# Substitutions in a minibinder against a Flavobacteriales alpha/beta hydrolase family protein

Target sequence: MLPGLTGHSFGGYESNFIATQSDRFAAYLSGTGNSDIVSSYFNFNLNYLMPIFWRFETYQYRMHKPFSEDKQLYYDNNPIYNAEKVSAPMLLWTGMQDENIKWEETRSFYNALRRNKKPVIALFYRNEGHSLLNMDNNLDLSIRTLDWFNYFLKDDYSSSWIDQEIKKGAD

Starting minibinder, 64 residues: MDVDEILELARSETVEINGVDIYQLLIIDPDEPDSYGYIFSSDIGEFETEDKEEAKEYLKEILS

Here is the predicted structure of the unmutated complex.
């Protein structure tokens, strides 16, 4: 039985990217993760009024080159450009007010996975930012996370919401 | 296939009608039941609504 992979923020990007590159995991969860680092490279973090290209060049992503100096490096590490390679179900989530990693990245990756007929569910939490602050939303995510991995890792198909919401494409 | 059947199909499959892609977003709100955002996307723009009746009206226009 293959394991699951989960991550939030930078870990969400890792989960997204690993899902496009690996067949060693049976299911994925990605919270507020970058999925289009080419688009994000040029964004601002509006909470701090700071450009965020430094994250990709030096901080967590450590590309060591600006996008303009090695575009192929950024393309190769961009999950959305590799959505067709995903081979296991993905659960995505984001707050719809996320100004740190724009919620639209999750929307775009969800659409890319659907367009490629990959099994996916995406959860869009109204009035939430980069982290869930409402206790009911935290509980909701916790329950759905447990349901997700029980479904795909333990063959526990009792979660009707997964059957109802999963987009078909993984036969 | 009527508009209700098309929207239901858009939950599980890629639906394209007259150059328009139709898909749904699952929106979580702690004070209300789960709801959906409806997205209609083409090369000339996007239309989005959380109002199912508005989505049906837009879909009727696409079909006509």

The site on the hydrolase comprised a strand, Ala122 to Tyr125, and nearby helices and loops. In the starting model, binder strand 2 paired with this edge through backbone hydrogen bonds to target Phe124 and Arg126. A helical face of the target presented Trp103, Arg107, Tyr110, Asn111, Arg114 and Arg115, while target Glu165 and Lys167 lay beside binder helix 1.

All structures and binding changes described here were predicted by computation, and none was observed experimentally. Each round was compared with the baseline, the best design up to that point.

## Strands 2 and 3

In round 1, Leu25Gln was predicted to be tolerated. The leucine, in strand 2, had rested against target Trp103, Arg107, Tyr110 and Phe124, whereas glutamine kept only Phe124. New contacts elsewhere, including a salt bridge from binder Glu16 to target Arg115, may have offset the lost packing. The starting design remained the baseline.

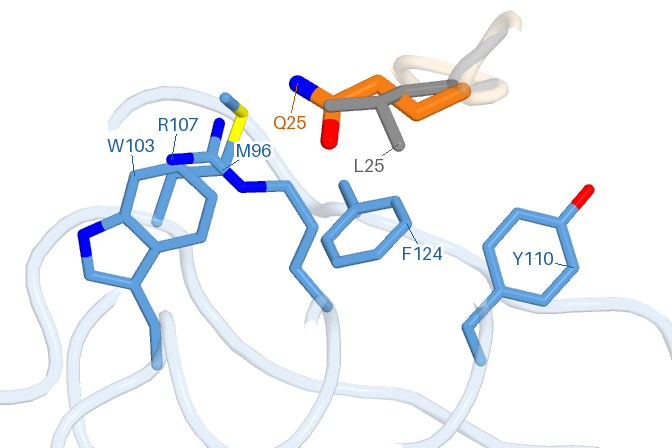
Leu25Gln with target Trp103, Arg107, Tyr110 and Phe124, showing the old side chain in gray, the new one in orange and target residues in blue. Only one of the repeated predictions is pictured each time, with dashes for its possible hydrogen bonds; the discussion ignores those that don't recur across predictions.

Round 2 introduced Tyr36Arg, and predicted affinity was much higher. The tyrosine, in strand 3, had lain against target Glu165 and hydrogen-bonded to it. Arginine formed a salt bridge instead, suggesting that this carboxylate was better served by a positive charge than by a neutral hydroxyl. Binder Ser12 also gained contact with target Ile166, and binder Thr14 with target Asn111 and Arg115. This design became the baseline.

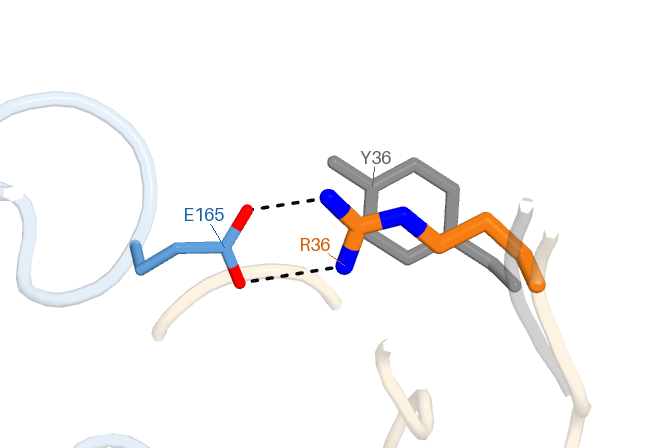
Tyr36Arg with target Glu165.

In round 3, Glu32Gly + Ser35Asp + Arg36Tyr + Ile44Glu was predicted to be strongly damaging and was not kept. Binder Asp35 turned a hydrogen bond with target Arg126 into a salt bridge, and positions 32 and 44 had no stable target contact before or after. Restoring tyrosine removed the salt bridge to target Glu165. Given round 2, that reversal probably contributed, although the other substitutions may also have carried a cost.

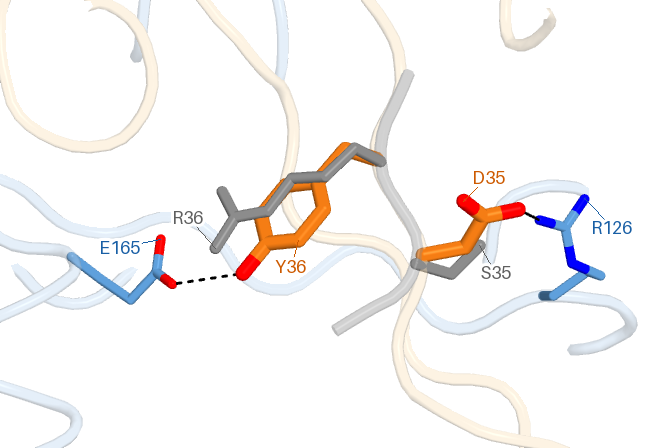
Arg36Tyr + Ser35Asp with target Arg126 and Glu165.

Ile27Met, in round 4, left predicted affinity essentially unchanged. Both side chains reached from strand 2 to target Met96 and Arg126, so a flexible hydrophobic residue apparently served as well as a branched one. The baseline retained isoleucine.

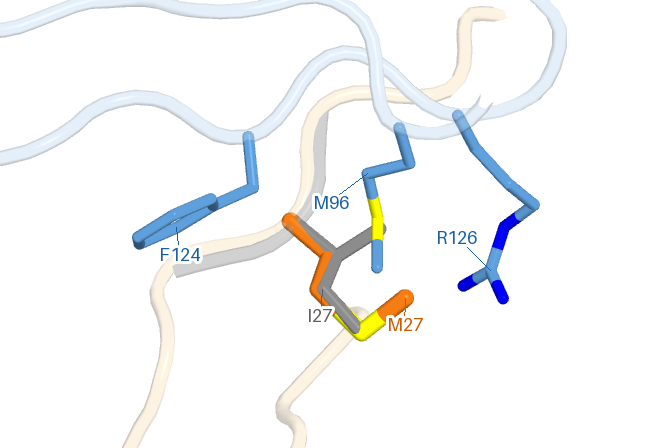
Ile27Met with target Met96, Phe124 and Arg126.

## Strand 2 and the region around the end of helix 1

Round 5 combined Glu13Asp + Thr14Gln + Asp21Leu + Ile28Trp, which was predicted to be strongly damaging and was discarded. No reliable bound arrangement emerged, so the new contacts were unknown. In the baseline, binder Glu13 and Thr14 had hydrogen-bonded to target Arg114 and Asn111, respectively. Binder Asp21 had formed a salt bridge with target Arg115, and binder Ile28 had fitted against target Leu123 and Tyr125. Losing the charge pair or crowding the paired strands with tryptophan could each have contributed.

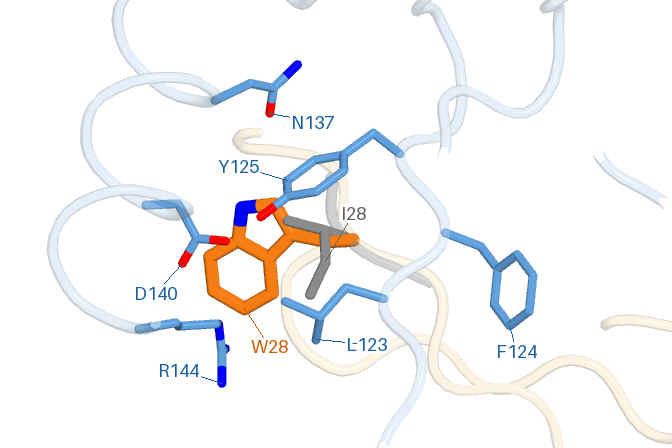
Ile28Trp with target Leu123, Phe124, Tyr125, Asn137, Asp140 and Arg144.

With Arg11Ile + Glu13Asp + Leu26Tyr + Ile27Thr in round 6, predicted affinity was much lower, and the baseline stood. Binder Ile11 touched target Glu165 but could not replace the arginine's salt bridge. Binder Thr27 gained a hydrogen bond to target Arg126 while losing target Met96, and binder Asp13 preserved the backbone bond to target Arg114. Binder Tyr26 added contacts with target Leu123 and Arg144. These additions evidently did not compensate, but no single cause was isolated.

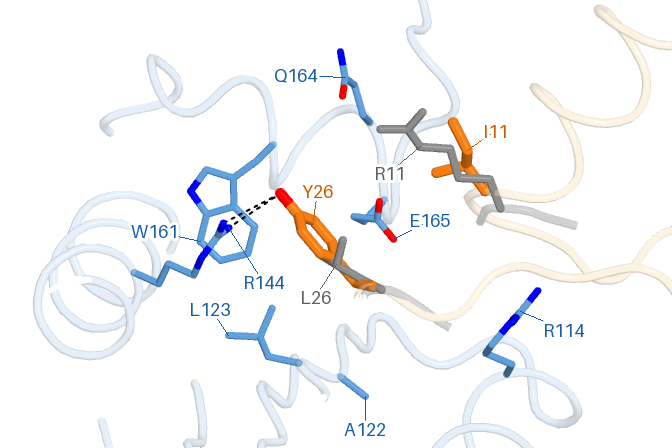
Leu26Tyr + Arg11Ile with target Arg114, Leu123, Arg144, Gln164 and Glu165.

In round 7, Thr14Tyr + Gln24Asp + Leu25Ile + Glu48Phe was predicted to be tolerated, with no clear gain, and was not carried forward. Binder Ile25 still met the target aromatics Trp103, Tyr110 and Phe124. Binder Tyr14 stayed against target Arg115 but lost the hydrogen bond to target Asn111. Binder Asp24 and Phe48 only grazed the surface, the latter giving up a salt bridge to target Arg107. The lost polar contacts were apparently dispensable or offset in this combination.

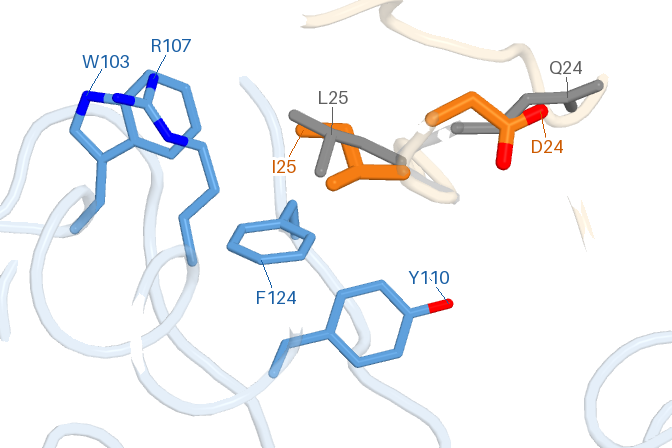
Leu25Ile + Gln24Asp with target Trp103, Arg107, Tyr110 and Phe124.

## Target Glu165, its adjoining loop and the strand edge

Round 8 tested Arg36Glu, which was predicted to be strongly damaging and was rejected. The binder could no longer be placed on the target with confidence. A carboxylate where arginine had paired with target Glu165 would be expected to repel it. The predicted order at position 36, arginine above tyrosine and far above glutamate, was consistent with a preference for positive charge.

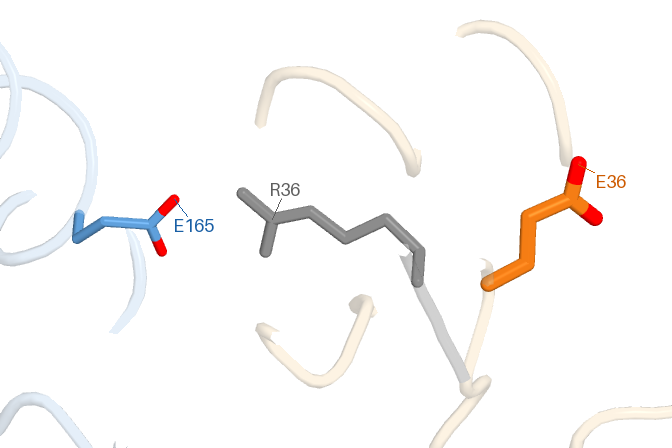
Arg36Glu with target Glu165.

Ala10Glu + Arg11Pro + Glu13Pro + Ile28Glu, in round 9, gave much lower predicted affinity and was not kept. The modelled complex was too uncertain to assign contacts. Binder Ala10 and Glu13 had made backbone hydrogen bonds to target Arg114, and binder Arg11 had paired with target Glu165. Prolines may have distorted this end of helix 1, and glutamate may have been a poor match for target Leu123 and Tyr125, but these effects could not be separated.

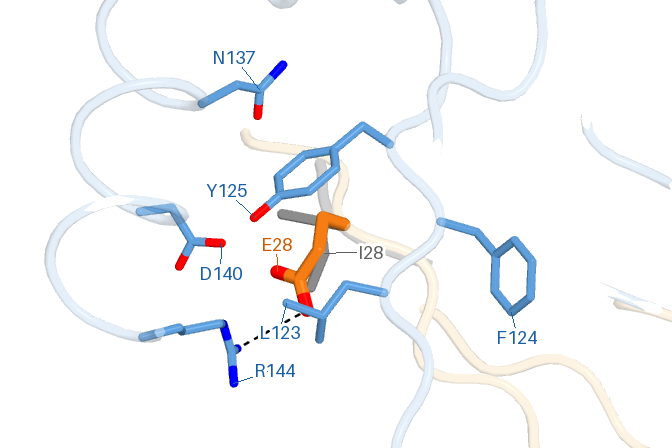
Ile28Glu with target Leu123, Phe124, Tyr125, Asn137, Asp140 and Arg144.

In round 10, Ser12Asp was predicted to be damaging. The serine, in helix 1, had sat against target Ile166. Aspartate touched target Lys167 instead, without forming a salt bridge, and binder Asp21 lost its packing against target Arg115. A small neutral residue may fit here better than an unpaired charge. Serine was retained.

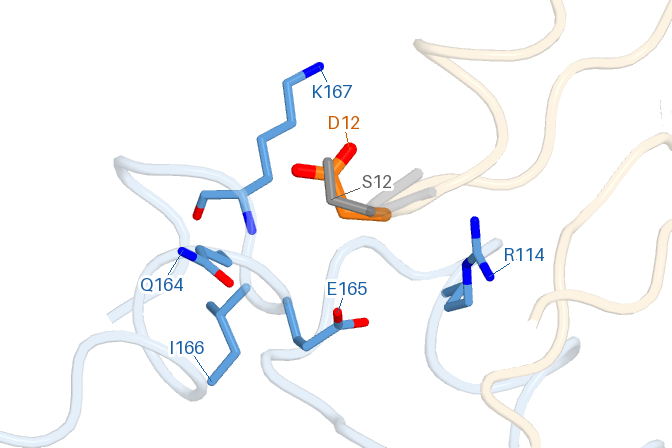
Ser12Asp with target Arg114, Gln164, Glu165, Ile166 and Lys167.

## The helical face from target Trp103 to Arg115

Glu16Leu lowered predicted affinity in round 11 and was not adopted. The glutamate, in strand 1, had formed a salt bridge with target Arg115, which leucine scarcely reached. Binder Asp21 also lost its salt bridge to that arginine, so the cost probably reflected a wider loss of acidic partners for it.

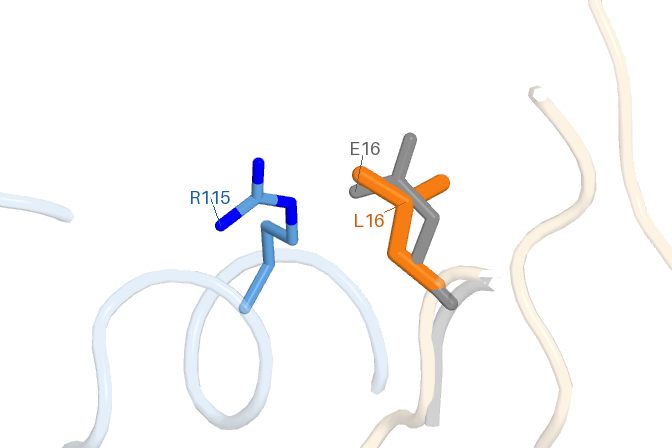
Glu16Leu with target Arg115.

In round 12, Tyr23Glu was predicted to be damaging, leaving the baseline unchanged. The ring, on strand 2, had covered target Arg107, Tyr110 and Asn111. Glutamate made a salt bridge to the arginine and a hydrogen bond to the asparagine but lost target Tyr110, and binder Glu16 lost its pairing with target Arg115. Broad aromatic packing appeared to be worth more here than the new polar contacts.

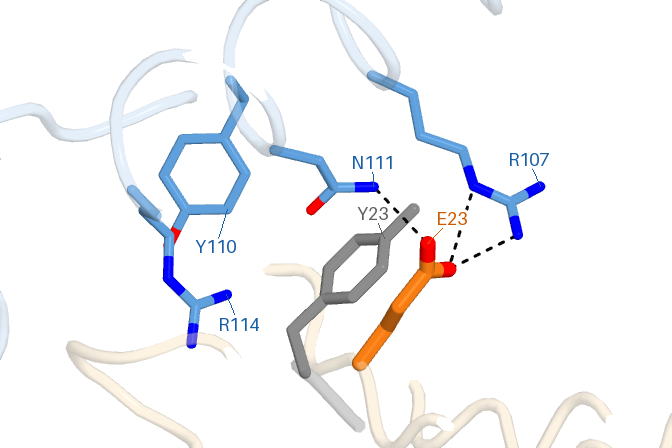
Tyr23Glu with target Arg107, Tyr110, Asn111 and Arg114.

Round 13 introduced Leu25Asp, and predicted affinity was much lower. Aspartate formed a salt bridge with target Arg107 and still touched target Phe124, but no longer reached target Trp103 or Tyr110. Glutamine had shed similar packing in round 1 without an evident penalty, so lost contact alone was an unlikely explanation. More plausibly, stripping water from a short, charged side chain beside aromatic rings cost more than the salt bridge returned. Leucine was retained.

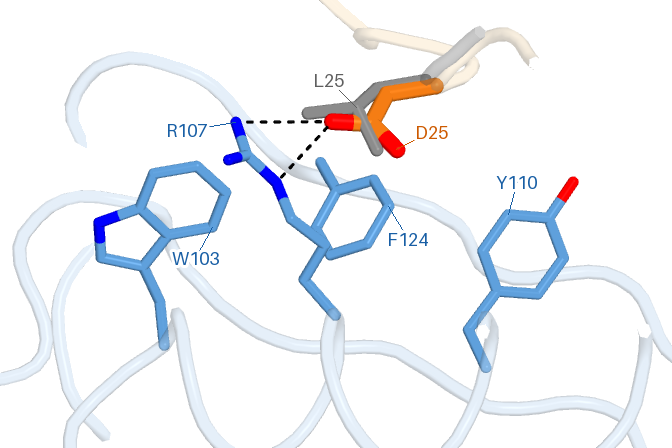
Leu25Asp with target Trp103, Arg107, Tyr110 and Phe124.

## Helix 1 and the periphery of the interface

In round 14, Gly45Asp was predicted to be advantageous. Neither residue at this loop position made a persistent contact with the target, so the contacts did not explain the gain. The substitution joined Tyr36Arg in the new baseline.

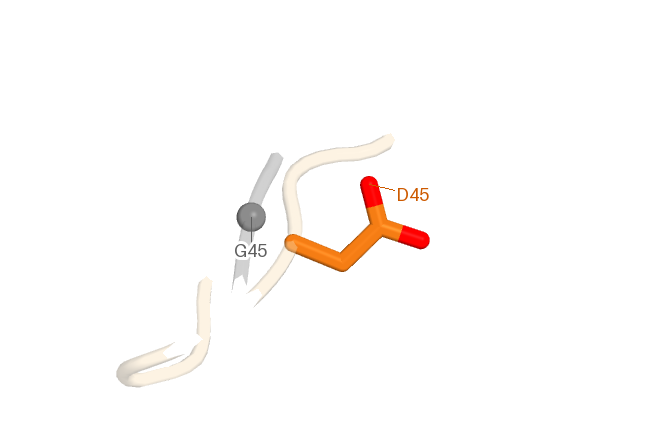
Gly45Asp, with no target residue near enough to be drawn.

In round 15, Arg11Leu was predicted to be strongly damaging and was rejected. In the updated baseline, binder Arg11 had lain against target Gln164, hydrogen-bonded to the backbones of target Gln164 and Ala170, and bonded through its own backbone to target Arg114. Leucine made only marginal contact. This single substitution suggested that the position needed a long hydrogen-bond donor, in keeping with the combined substitutions that had placed isoleucine or proline there.

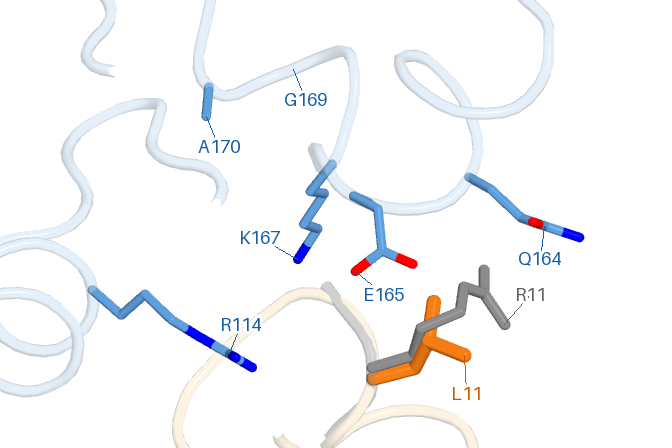
Arg11Leu with target Arg114, Gln164, Glu165 and Ala170.

Ile22Val was predicted to be tolerated in round 16. Although this position belonged to strand 2, neither side chain consistently touched the target, and removing a methyl group apparently mattered little. The baseline did not change.

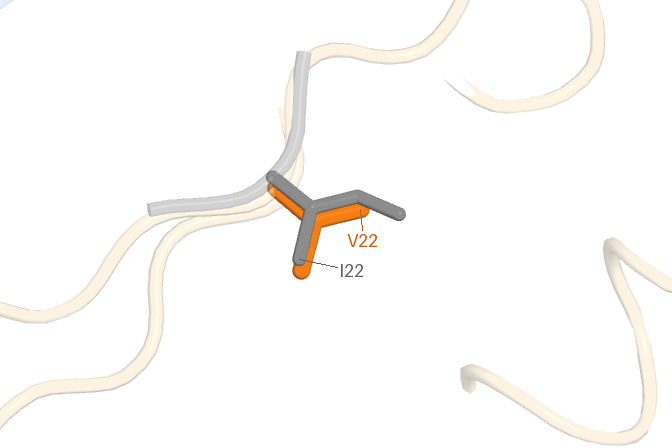
Ile22Val, with no target residue near enough to be drawn.

Round 17 combined Leu9Glu + Ile22Val + Pro33Gly + Asp34Asn, and predicted affinity was higher. In helix 1, binder Leu9 had leaned on target Lys168, whereas Glu9 formed a salt bridge with target Lys167. Binder Asn34 gave up the aspartate's salt bridge to target Arg144, and positions 22 and 33 remained without stable contacts. An acid plausibly suited the lysine-bearing target loop, but the gain could not be assigned to it, since only Ile22Val had been tested alone. All four substitutions were kept.

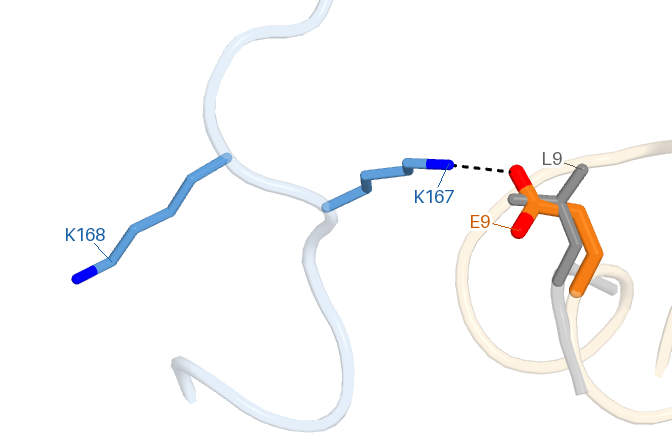
Leu9Glu with target Lys167 and Lys168.

## The complete interface

The best design came from round 17 and carried Leu9Glu + Ile22Val + Pro33Gly + Asp34Asn + Tyr36Arg + Gly45Asp. Its predicted affinity was much higher than that of the starting design, and its interface was modelled with confidence.

Final sequence: MDVDEILEEARSETVEINGVDVYQLLIIDPDEGNSRGYIFSSDIDEFETEDKEEAKEYLKEILS

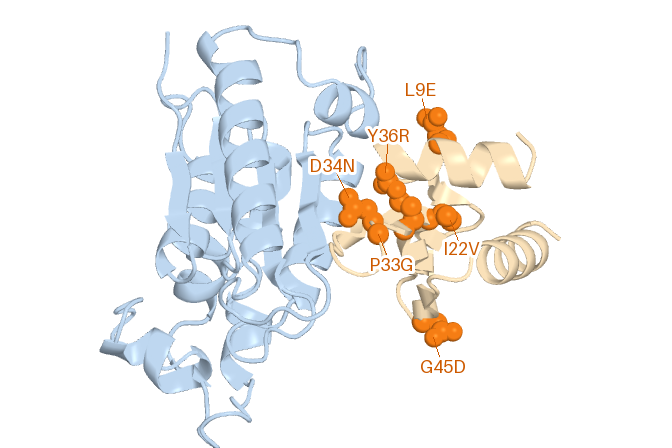
The whole final complex, with the target in pale blue, the binder in pale orange and side chains that differ from the start as orange spheres.

The predictions favored a binder whose strand 2 paired with target Phe124 and Arg126 through the backbone at positions 26 and 28, with uncharged side chains covering the adjacent surface. This meant tyrosine at binder position 23, leucine at 25 (with glutamine or, in combination, isoleucine tolerated), and isoleucine or methionine at 27. Isoleucine was the safest choice at 28, although its replacements were only tested alongside other substitutions.

Around this center, the predictions favored complementary polar residues. The clearest were binder Arg36 opposite target Glu165 and binder Arg11 reaching the target backbone around Gln164. A small neutral residue at binder position 12 and an acid at 16, facing target Arg115, were also preferred. Acids at binder positions 9 and 21 had less direct support, and Asp45 helped for no evident structural reason. The choices to avoid were acids at binder positions 12, 23, 25 and 36, even where a new salt bridge formed, and leucine in place of binder Arg11 or Glu16.